# Minibinder interface with an Alteromonadaceae response regulator

The starting design is a helical minibinder of 79 residues, directed at a response regulator receiver/ANTAR domain-containing protein from Alteromonadaceae. All structures and binding outcomes here come from computation, not measurement.

Target: MQSKYESHRSIGLRALLLVESEDFDRDLKNALLTCGYDVYPALTSSHILKMVDNVDPSVIVLDVDRLTTDNIHSLHILNQIDPRPMVIFTEFSDEEMIDRVLKSRINAYIVGDKLPHHVGPTVQIAIARFKEVQSLKDELSETKRKLEGRKWIDKAKGLLMNTKGLTEDQAYQTLRKMAMDNSQRIDEVAKNVISFMQAVG

Starting design: SKKMSFEEFIEDAREIFRDAGDLAEYYIKNIDDPSAIEFLRFILVYYAKKQGNPENEEKISKMKRGELIELLKDIAKLR

The binder's helix 3 runs from the target's His47 and Leu49 to Ile81 and Asp82, and its Lys49 and Lys50 form salt bridges with the target's Asp53 and Asp82. Helix 2 lies against the target's Thr69, Asp70, His73 and Ile77, while helix 1 reaches His76, Ile81 and Arg105.

Each trial alters the parent sequence, meaning the best design up to that point. Substituted positions always belong to the binder.

## The face of helices 2 and 3

When leucine 23 to threonine and phenylalanine 39 to glutamine are introduced together, predicted binding improves. Leu23 packs on the target's His73 and Ile77; the smaller, polar Thr23 loses Ile77 but hydrogen-bonds to His73. Gln39 keeps the phenylalanine's contact with the target's His47 and gives up Leu49. Neither substitution can be credited alone, and both enter the parent sequence.

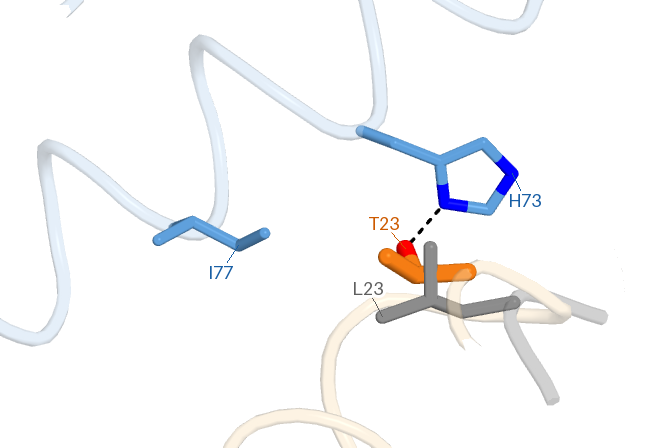
Leucine 23 to threonine beside the target's His73 and Ile77, with the old side chain gray, the new one orange and target residues blue. These views use one predicted model apiece and draw its polar contacts as dashes; the text counts only contacts that most of the models share.

Predicted affinity for the variant with lysine 2 to arginine and tyrosine 46 to asparagine drops sharply, and no reliable bound structure emerges. Lys2, in a loop, has no steady target contact, whereas Tyr46 lies on the target's Asp53, Ile81 and Asp82, hydrogen-bonding to Asp82. The short, polar asparagine is the likelier cause, though it is not tested alone.

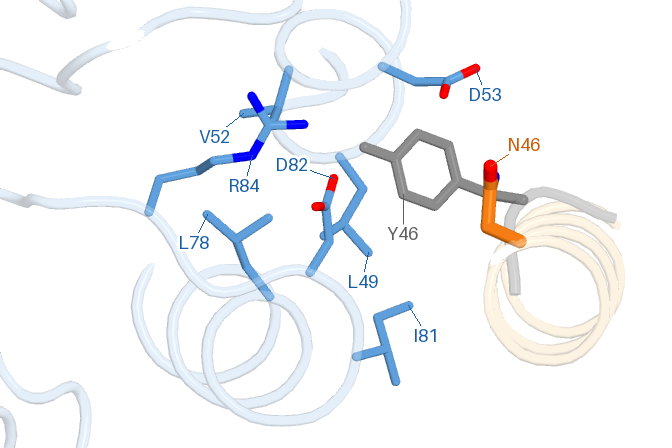
Tyrosine 46 to asparagine among the target's Leu49, Asp53, Ile81 and Asp82.

For modelled binding, isoleucine 43 to phenylalanine is detrimental. The ring keeps the isoleucine's contact with the target's Ile77 and adds Ile81, but the binder's Phe42 loses the target's Asp53. The extra bulk may disturb how helix 3 sits.

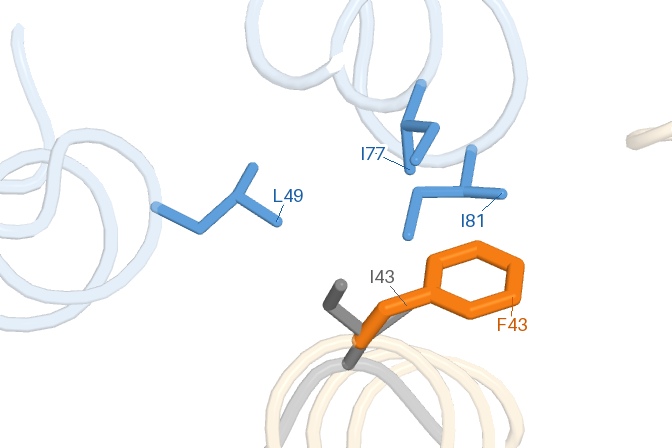
Isoleucine 43 to phenylalanine near the target's Leu49, Ile77 and Ile81.

## Around the target's Gln80, Ile81 and Asp82

With isoleucine 16 to glutamine in helix 1, computed affinity falls far below that of the parent sequence. Ile16 packs on the target's Gln80, which the glutamine only grazes, and the binder's Thr23 loses its hydrogen bond to the target's His73. A nonpolar side chain here may help seat the neighboring helices.

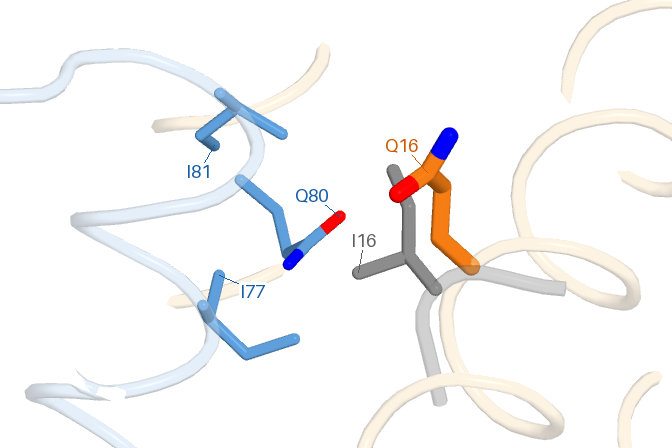
Isoleucine 16 to glutamine near the target's Ile77, Gln80 and Ile81.

The substitution lysine 50 to tyrosine is predicted to weaken binding greatly. Tyrosine still rests on the target's Asp82 but cannot form the lysine's salt bridge, and the Thr23 hydrogen bond again disappears. Pairing with Asp82 seems to outweigh any repulsion between the lysine and the target's nearby Arg84.

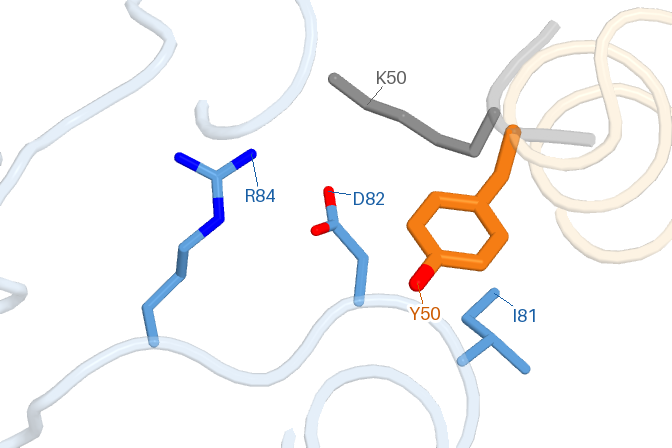
Lysine 50 to tyrosine beside the target's Ile81, Asp82 and Arg84.

Tyrosine 46 to isoleucine is a predicted gain for binding. The hydrogen bond to the target's Asp82 goes, but isoleucine keeps the tyrosine's packing partners and also reaches Leu49, Val52 and Leu78. A branched hydrocarbon probably fits this nonpolar patch better, consistent with the earlier asparagine result. The binder's Thr23 also gains a hydrogen bond to the target's His76. Ile46 is carried forward.

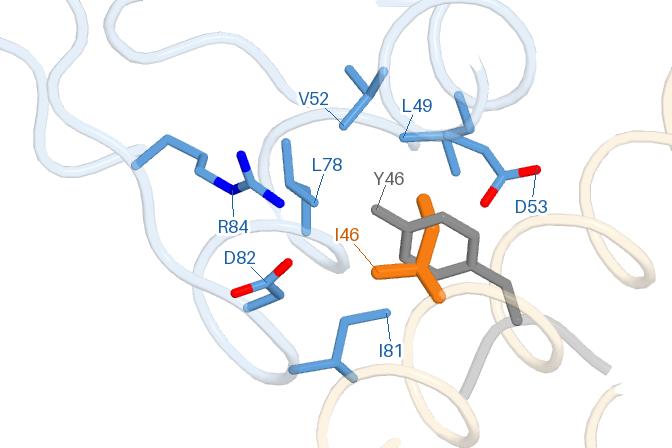
Tyrosine 46 to isoleucine among the target's Leu49, Val52, Leu78 and Ile81.

## The flanks of the interface and helix 4

When phenylalanine 42 to serine is introduced, predicted binding holds roughly steady. The ring covers the target's Leu49, Lys50 and Asp53, while serine touches only Leu49, so that extra coverage appears to add little. The parent sequence keeps Phe42.

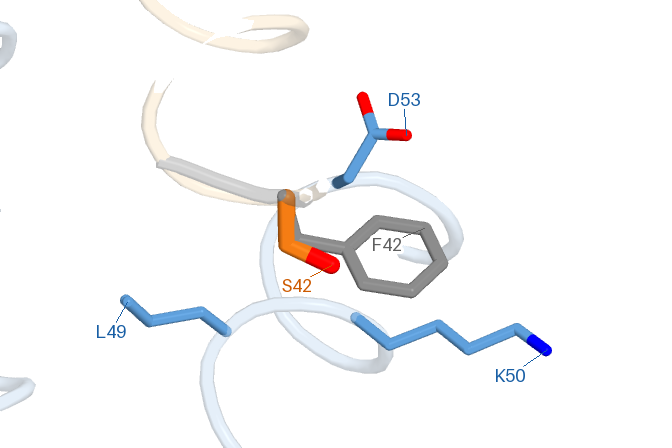
Phenylalanine 42 to serine beside the target's Leu49, Lys50 and Asp53.

Predicted affinity for the alanine 20 to valine variant goes down. Alanine only brushes the target's His76, Ile77 and Gln80; valine packs against them, while the binder's Ile16 loses contact with Ile77. The larger side chain may wedge helix 1 away from the target.

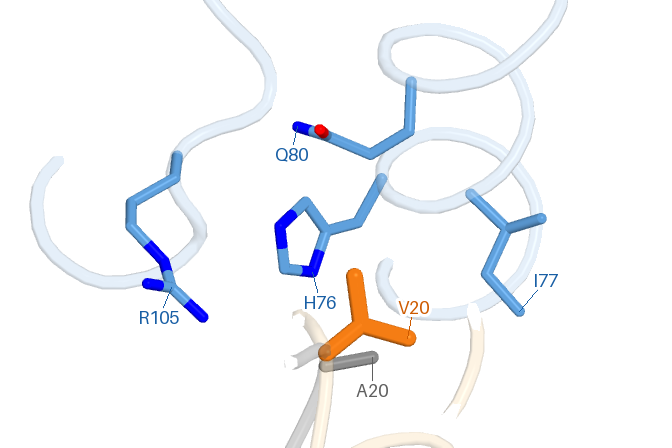
Alanine 20 to valine facing the target's His76, Ile77 and Gln80.

For modelled binding, alanine 20 to arginine is severely detrimental. No dependable pose is found, so there are no new contacts to inspect. Together with the valine result, this suggests little spare room opposite the target's His76, Ile77 and Gln80.

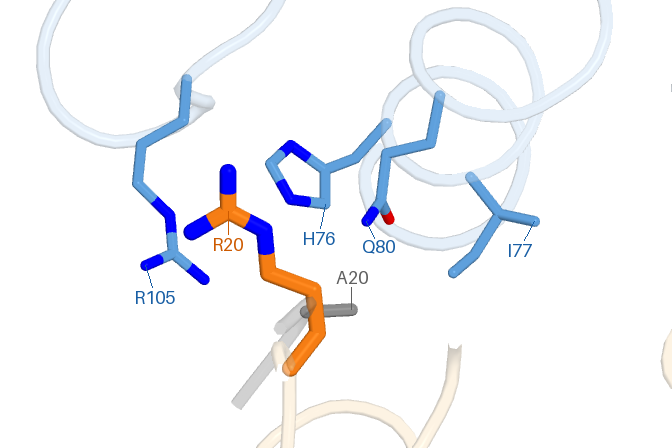
Alanine 20 to arginine near the target's His76, Ile77, Gln80 and Arg105.

With isoleucine 60 to threonine, computed affinity about matches that of the parent sequence. Neither side chain at this helix 4 position touches the target consistently, which probably explains the tolerance. The substitution is not kept.

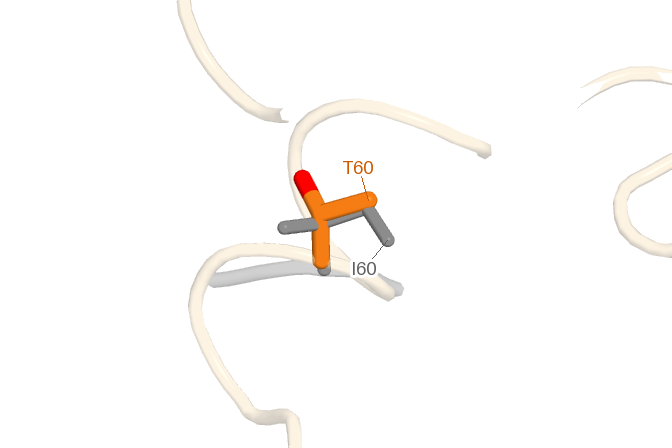
Isoleucine 60 to threonine, with no target residue near enough to draw.

## Helices 2 and 3, from the target's Asp70 to His47

Tyrosine 27 to arginine combined with valine 45 to threonine is predicted to weaken binding greatly, leaving no convincing pose. In the parent sequence, Tyr27 just skims the target's His73 and Ser74, and Val45 its Asp53. Such light contacts do not explain the result; either residue might instead support the binder's own fold.

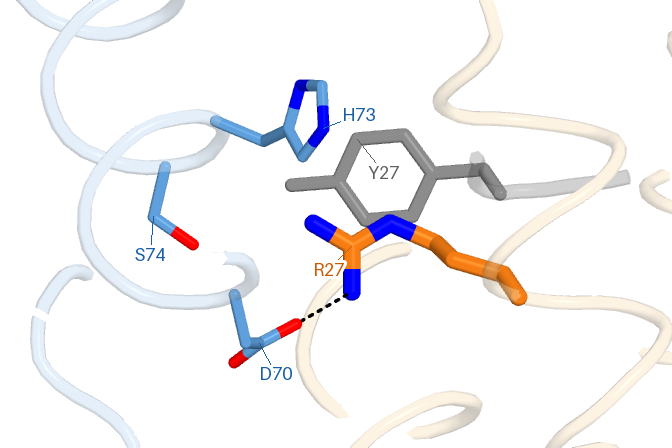
Tyrosine 27 to arginine near the target's Asp70, His73 and Ser74.

Tyrosine 47 to arginine is a gain for predicted binding. Both side chains pack on the target's Ile81, but arginine also hydrogen-bonds to its backbone. Its long stem and hydrogen-donating tip plausibly suit a helix end, where backbone carbonyls are often exposed. Arg47 joins the parent sequence.

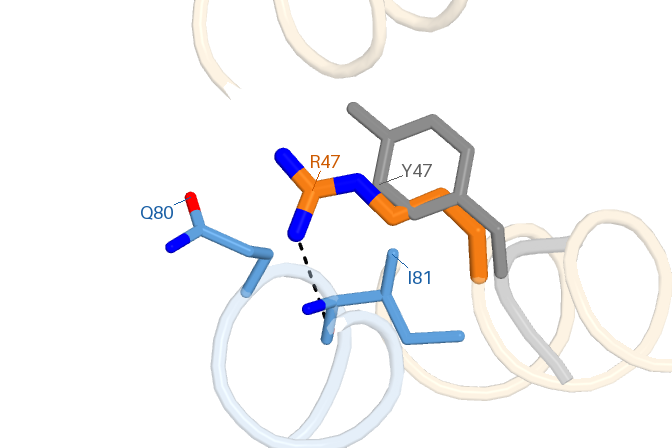
Tyrosine 47 to arginine beside the target's Gln80 and Ile81.

When tyrosine 26 to histidine and isoleucine 43 to glutamate are introduced, predicted binding declines steeply, and the complex cannot be modelled with confidence. Tyr26 normally covers the target's Thr69, Asp70 and His73 and hydrogen-bonds to Asp70, while Ile43 sits on Leu49, Ile77 and Ile81. A charge in that nonpolar patch is probably costly, but the shorter ring at position 26 may also contribute.

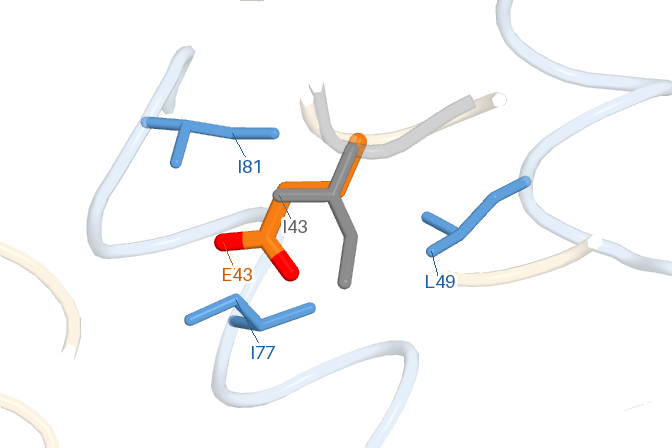
Isoleucine 43 to glutamate near the target's Leu49, Ile77 and Ile81, with the variant overlaid on the earlier design's pose.

Predicted affinity for the variant with tyrosine 26 to glutamine and isoleucine 43 to threonine goes down sharply. Gln26 holds none of the tyrosine's contacts, and Thr43 retains only the target's Leu49. The binder's Ser35 and Glu38 also lose the target's His47. Both substitutions remove packing, so their effects cannot be separated.

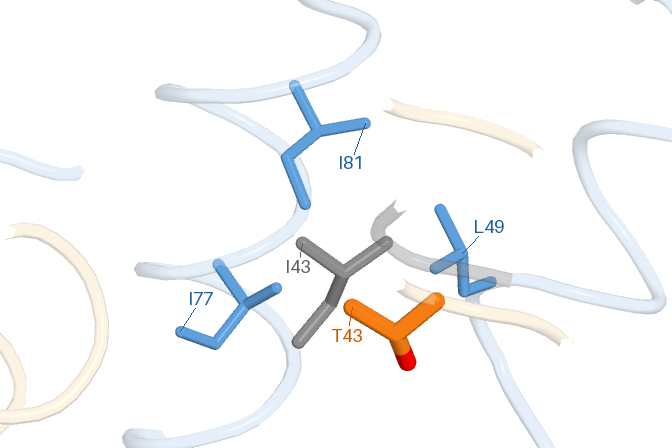
Isoleucine 43 to threonine near the target's Leu49, Ile77 and Ile81.

For modelled binding, serine 35 to aspartate is about neutral. Aspartate preserves the serine's hydrogen bond to the target's His47 and adds some packing there, so either small polar residue seems adequate. Ser35 stays.

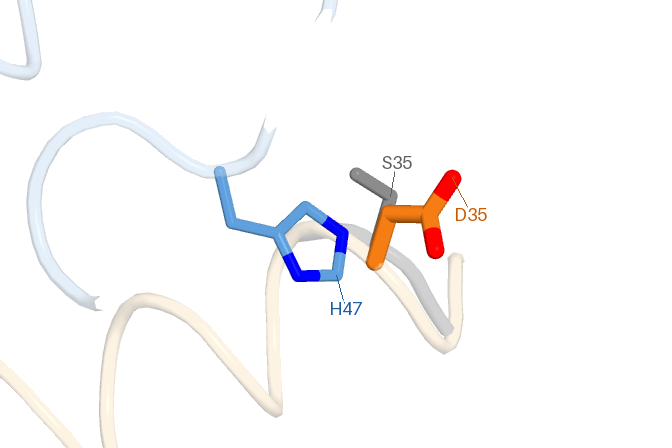
Serine 35 to aspartate beside the target's His47.

## What the target favors

The best design carries leucine 23 to threonine, phenylalanine 39 to glutamine, tyrosine 46 to isoleucine and tyrosine 47 to arginine. Its interface is modelled with confidence, and its predicted binding is far better than the starting design's.

Final design: SKKMSFEEFIEDAREIFRDAGDTAEYYIKNIDDPSAIEQLRFILVIRAKKQGNPENEEKISKMKRGELIELLKDIAKLR

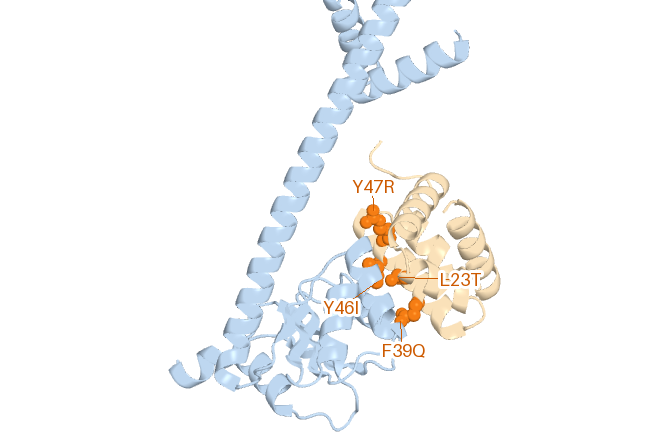
The final complex, with the target pale blue, the binder pale orange and side chains that differ from the start as orange spheres.

The predictions favor branched nonpolar side chains at binder positions 43 and 46, over the target's Leu49, Val52, Ile77, Leu78 and Ile81, with isoleucine at 16 and a small residue at 20 alongside. Around this core they favor Lys50 paired with the target's Asp82 and Arg47 bonded to the backbone of its Ile81.

Thr23 and Gln39 are favored as a pair. In the final model, Thr23 hydrogen-bonds to the target's His73 and His76, and Gln39 to Ser74 and the Leu49 backbone. Tyr26 looks worth keeping against the target's Asp70, although it is never changed alone. Binder positions 35, 42 and 60 tolerate the substitutions tried.

The predictions argue against extra bulk at 20 or 43, glutamine at 16 and losing the positive charge at 50. On the weaker evidence of paired substitutions, they also disfavor polar residues at 43 or 46 and replacing Tyr27 and Val45 together.